Client: My target is a DUF465 domain-containing protein from an unclassified Aureimonas, possibly just one domain of it: MADQEQASLRLQAARLRQEHTDFDAAIDAMERMGCDRLQIQRMKKKKLAVKDRLQDVEDQIIPDISA

The starting design is a 94-residue minibinder: GDEEEEELSDSEEEFEFLLRALVAFVNIALNAYEEAVEEGESTEEAREELYSEVRRIIEFFKGEAEKAGIDSEEFEERAREVARQKLEEAFEEQ

Backbone model:
Amino acid sequence: MADQEQASLRLQAARLRQEHTDFDAAIDAMERMGCDRLQIQRMKKKKLAVKDRLQDVEDQIIPDISA
Amino acid sequence: GDEEEEELSDSEEEFEFLLRALVAFVNIALNAYEEAVEEGESTEEAREELYSEVRRIIEFFKGEAEKAGIDSEEFEERAREVARQKLEEAFEEQ
Repeated sequence: MADQEQASLRLQAARLRQEHTDFDAAIDAMERMGCDRLQIQRMKKKKLAVKDRLQDVEDQIIPDISA
Repeated sequence: GDEEEEELSDSEEEFEFLLRALVAFVNIALNAYEEAVEEGESTEEAREELYSEVRRIIEFFKGEAEKAGIDSEEFEERAREVARQKLEEAFEEQ
């Protein structure tokens, strides 16, 4: 059945959300410390790539949720 | 009266902030390492790159601790311990 595939997709999404959070924390620290703007922008681009992958995974999750 | 407690608390907060920031960078380096191995890079080469990146991360934050007036040797010792634990956890999940 699709239940195991849905559970695997939800685990992938959770891992991608954690990765996005790590990038967010790193970028915030770089901004507070006044790091180079080009390095910060590269980190922001990587964060966006993680967001795109997360979106792709979430598009495969069945949207029938109790909300 | 004036209160010196804020400065002591600020110093401890700065130590904790720098350590948390370091952990975020180490986690990002670990994710890059795992992705490189999944894409077929030799584990030995990927591991060498990871160690080099972690070393650079620790040196950077040691410098920030020095600027903040934190005992940089104490910070470095804690940073090395935390980084080592993260790497060990990642390698055990293989």

How does it sit?

Consultant: Every structure and outcome here is a computed prediction, with no experimental check. The binder's first helix lies against a target helix, placing F17 on target A29 and R32, F25 on A26 and M30, I28 on D22 and F23, and N31 on E19. From the binder's second helix, F60, F61 and E64 gather around target M33, with F60 also reaching the target's loop residue C35.

Client: What does the first trial, E5N+F25L, do?

Consultant: Binder E5 has no steady partner, while F25 rests on target A26 and M30. Predicted affinity is much lower, and no reliable binding pose emerges. I suspect F25L, since it alters the interface, but the pair doesn't isolate it.

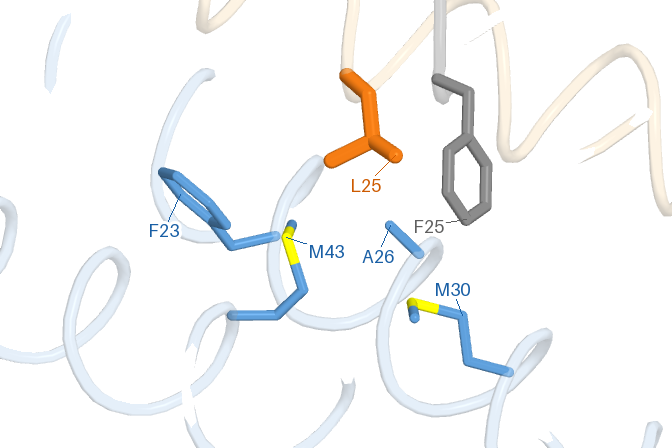
F25L beside target F23, A26, M30 and M43, with the old side chain gray, the new one orange and target residues blue. Each close-up shows one of several predicted models, with close polar atoms joined by dashes; the text follows the consensus of the predictions, so the two can differ.

Client: And F25L alone?

Consultant: This changes only the ring lying on target A26 and M30. Again predicted affinity is much lower, with no dependable pose. Leucine is hydrophobic too, so the patch probably needs phenylalanine's size or flat face.

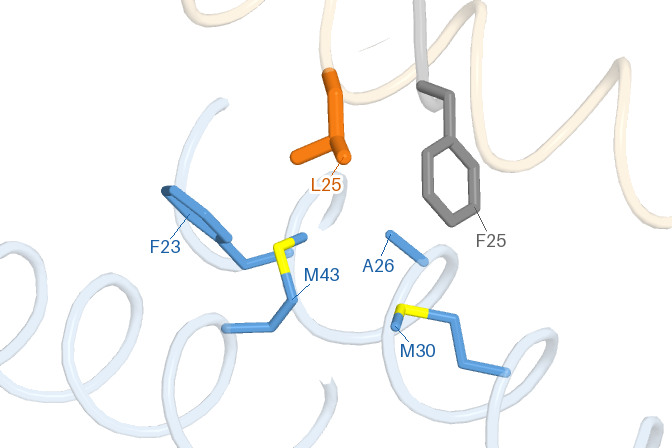
F25L with target F23, A26, M30 and M43.

Client: What about N31K?

Consultant: Binder N31 leans on target E19. Predicted affinity is about the same, so the starting sequence remains the working design. Lysine keeps the contact and adds a salt bridge to E19, whose benefit may be offset by the cost of shedding water and restraining a flexible chain.

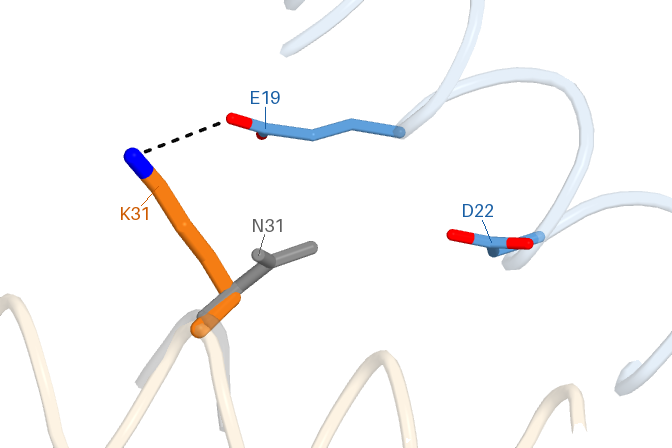
N31K with target E19 and D22.

Client: How does E35R fare?

Consultant: Binder E35, on the first helix, only grazes target R53. Predicted affinity is higher, and the replacement joins the working design. Arginine forms a salt bridge with target E19, which apparently outweighs sitting near the similarly charged R53.

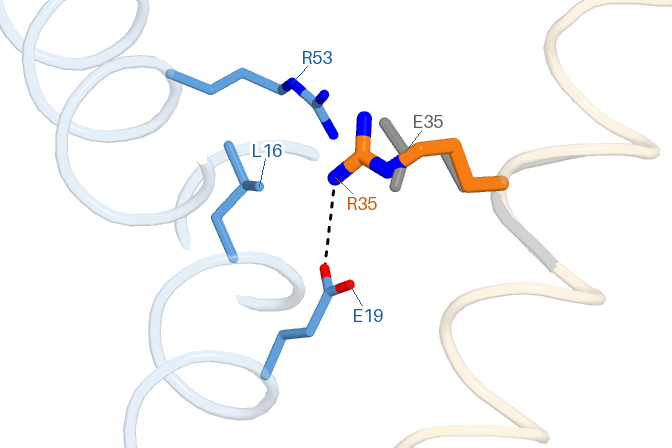
E35R with target L16, E19 and R53, the old binder overlaid on the new pose.

Client: What if that position takes aspartate, R35D?

Consultant: That replaces the arginine paired with target E19. Predicted affinity is lower, so R35 stays. Aspartate finds no lasting contact, although binder A24 now meets target D22. The likely cost is the lost salt bridge, as an acid cannot complement E19's charge.

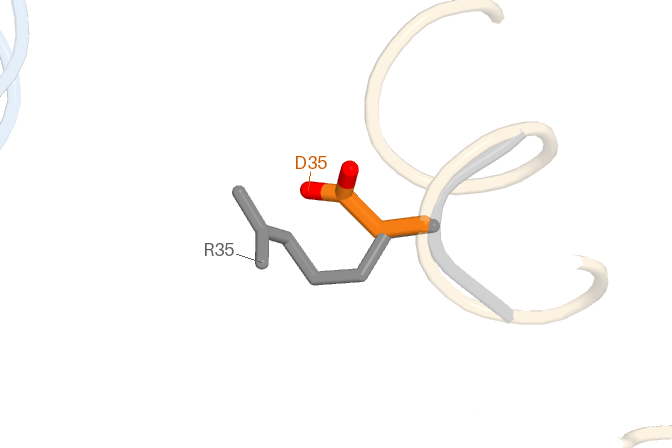
R35D, the old binder overlaid on the new pose, with no target residue near enough to draw.

Client: And F61W, on the second helix?

Consultant: Binder F61 touches target M33. Predicted affinity is essentially unchanged, and F61 is retained. Tryptophan spreads over target A29, M30 and M33, but a salt bridge between binder E34 and target R15 disappears, perhaps cancelling the gain.

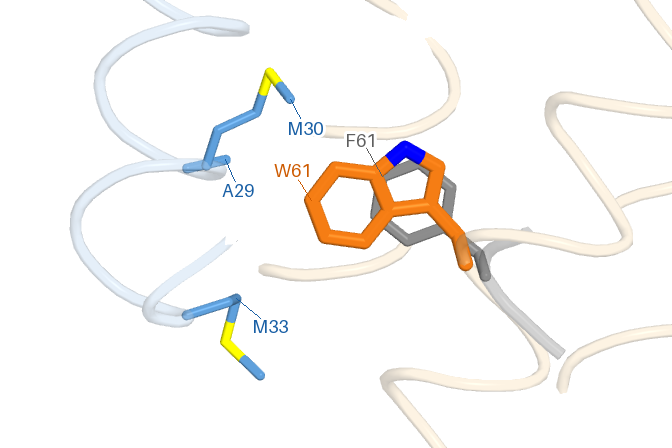
F61W with target A29, M30 and M33.

Client: What happens with L18W+R35V?

Consultant: In the working design, L18 rests against target M33 and R35 pairs with target E19. The variant has far lower predicted affinity and cannot be placed reliably. Valine cannot form the salt bridge, and tryptophan may crowd M33; either could be responsible.

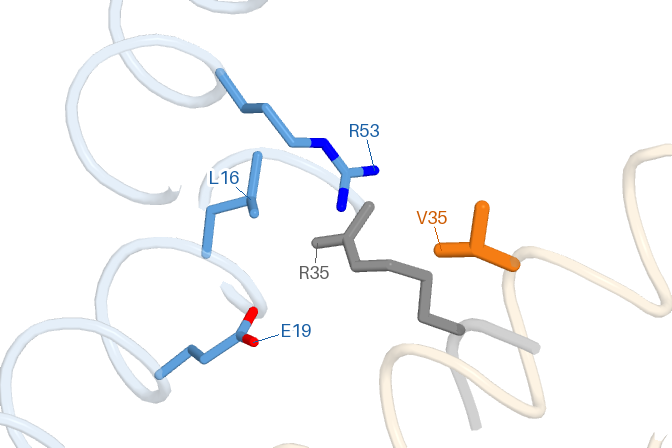
R35V with target L16, E19 and R53.

Client: How about F17I+E64Q?

Consultant: Binder F17 covers target A29, R32 and M33, while E64 just brushes M33. Predicted affinity is much lower, leaving the pose uncertain. Isoleucine may be unable to cover the same surface as the ring, though this trial cannot separate the replacements.

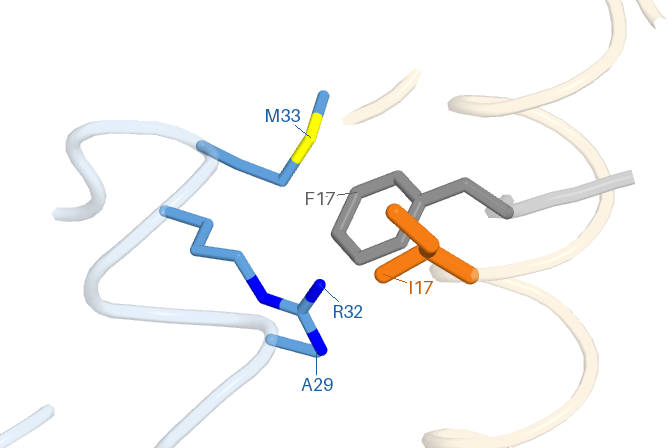
F17I with target A29, R32 and M33.

Client: What does I28T do?

Consultant: Binder I28 nestles against target D22 and F23. With this single replacement, predicted affinity is far lower and no convincing pose remains. Threonine is similarly branched but smaller and polar, which suggests that hydrophobic bulk beside F23 matters.

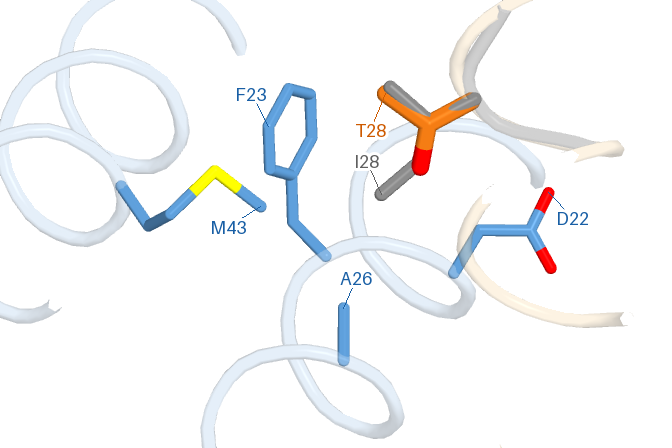
I28T with target D22, F23, A26 and M43, the variant overlaid on the earlier pose.

Client: And E3F+E64Q?

Consultant: Binder E3 has no regular target contact, and E64 skims target M33. Predicted affinity is higher, so both replacements are carried forward. F3 still has no partner, while Q64 settles against M33. A neutral amide may suit methionine better than a charge does, but E3F could also contribute. The result also points toward F17I as the trouble in the earlier pair.

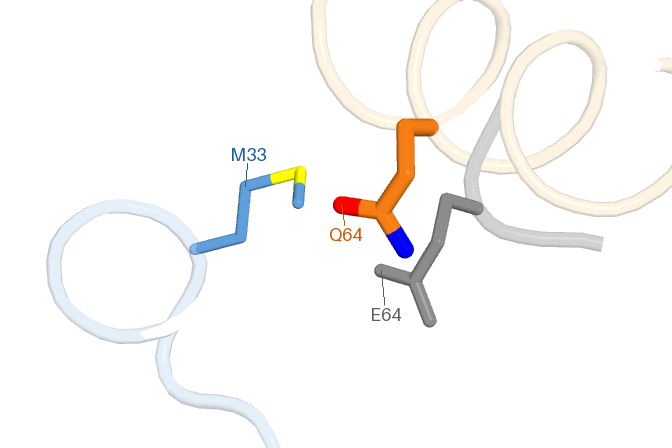
E64Q with target M33.

Client: What comes of N31A+E81K?

Consultant: Binder N31 contacts target E19, whereas E81, on the third helix, has no steady contact. This pair gives higher predicted affinity and enters the working design. A31 still touches E19 and K81 stays unengaged, so the contacts don't explain the gain. Alanine's preference for helices or the change in overall charge might.

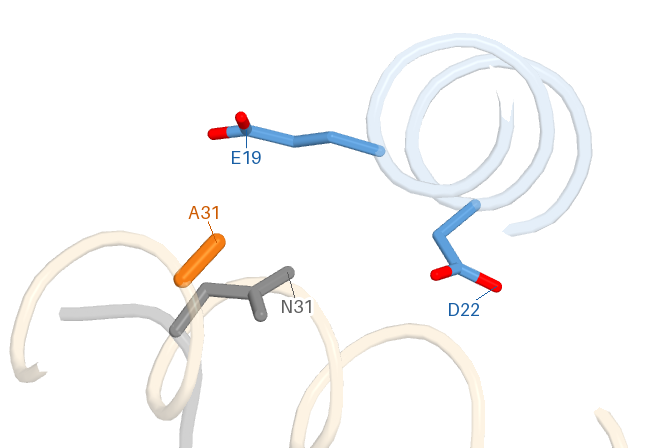
N31A with target E19 and D22.

Client: What about R35K+F60N?

Consultant: Binder R35 bridges to target E19 and lies against R53, and F60 sits on target M33. Predicted affinity is much lower. Neither new residue holds a contact, and binder E34 loses its salt bridge to target R15. Lysine may lack arginine's reach, and asparagine offers little hydrophobic surface, but their shares of the loss are unknown.

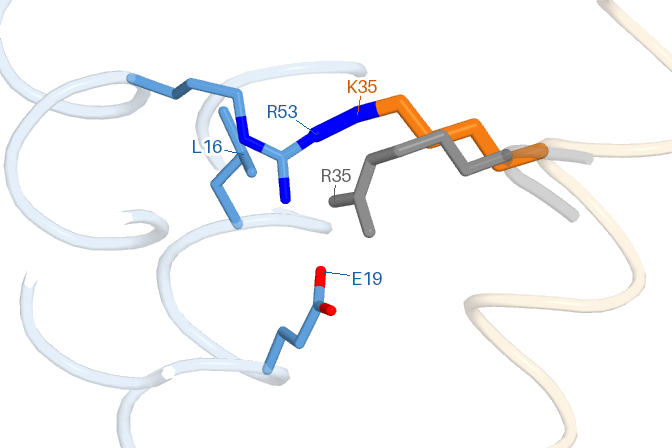
R35K with target L16, E19 and R53.

Client: How does I28M+R35Y turn out?

Consultant: Binder I28 meets target D22 and F23, and R35 meets target E19 and R53. Here predicted affinity is far lower, without a trustworthy pose. Flexible methionine may fit less snugly than isoleucine, and tyrosine lacks the charge to pair with E19. Either or both could matter.

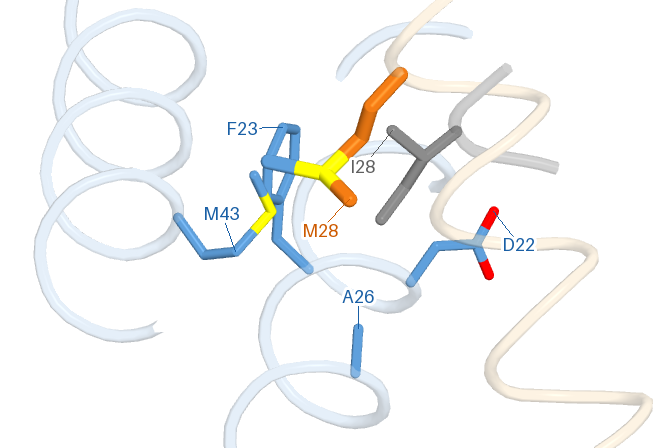
I28M with target D22, F23, A26 and M43.

Client: And A24Q+F60M?

Consultant: Binder A24 tucks against target D22 and A26, and F60 against target M33. The result is much lower predicted affinity. Q24 keeps only D22, M60 merely grazes target Q39, and the bridge from binder E34 to target R15 is lost. Glutamine may be too large for this close approach, or methionine a poor substitute for the ring.

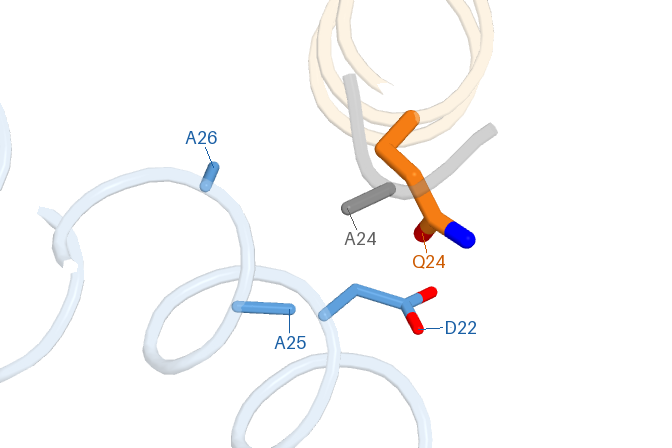
A24Q with target D22, A25 and A26.

Client: What does F25N+F60E give?

Consultant: Binder F25 spans target A26, M30 and M43, while F60 leans on target M33. Predicted affinity is far lower, and the binder's placement is unresolved. Polar side chains probably suit this methionine-rich surface poorly, consistent with position 25 needing a large hydrophobic ring.

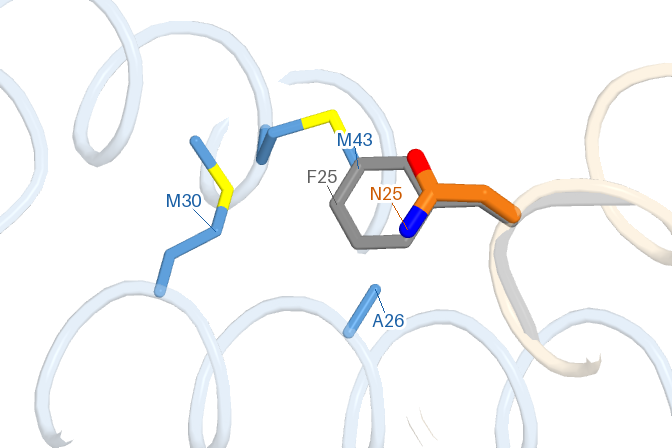
F25N with target A26, M30 and M43, the variant overlaid on the earlier pose.

Client: And F17Y+A21R?

Consultant: Binder F17 lies across target A29, R32 and M33, and A21 lightly touches A29. Predicted affinity comes out much lower, with no credible pose. Tyrosine's hydroxyl may be awkward to bury, or arginine may crowd A29 and repel R32; the trial doesn't distinguish these.

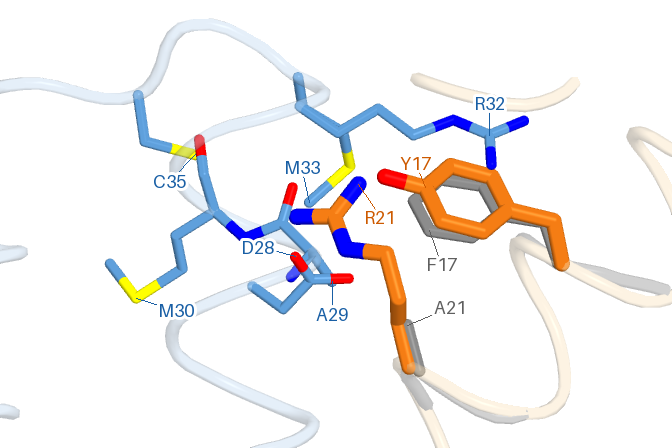
F17Y+A21R with target D28, A29, M30, R32, M33 and C35, the variant overlaid on the earlier pose.

Client: Which design is best overall?

Consultant: The working design carrying E3F+N31A+E35R+E64Q+E81K. Its predicted affinity is much higher than the starting design's, and its interface is confidently modelled. Its sequence is: GDFEEEELSDSEEEFEFLLRALVAFVNIALAAYERAVEEGESTEEAREELYSEVRRIIEFFKGQAEKAGIDSEEFEERARKVARQKLEEAFEEQ

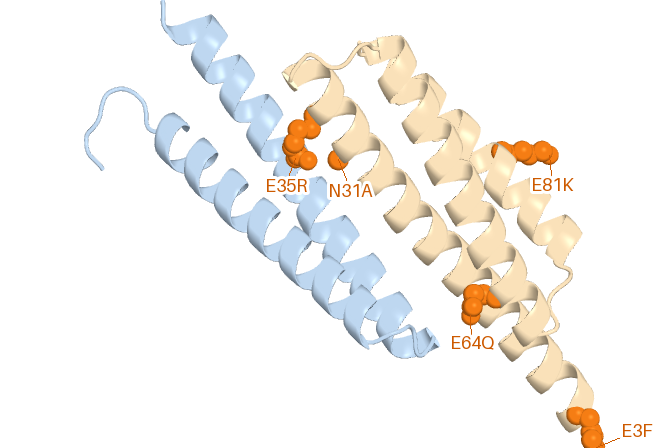
The whole final complex, with the target pale blue, the binder pale orange and side chains that differ from the start as orange spheres.

Client: So what does this target want from a binder?

Consultant: The predictions favor a hydrophobic middle flanked by charged partners. The clearest needs are phenylalanine at binder position 25, against target A26, M30 and M43, and isoleucine at 28, against target D22 and F23. Around target M33 they favor binder F17, F60 and a neutral Q64, although that evidence comes from paired replacements. Position 61 accepts phenylalanine or tryptophan.

Among the binder's polar residues, arginine is favored at 35, pairing with target E19. Binder E34 and E38 also pair with target R15, E14 pairs with target R32, and N27 hydrogen-bonds to target D22, though no trial varies those four.

The predictions argue against smaller or polar side chains at binder positions 25 and 28, and against an acid at 35. More tentatively, they discourage replacing the rings at 17 and 60 or enlarging positions 18, 21 and 24. Extra contacts alone, as with N31K and F61W, need not bring higher predicted affinity.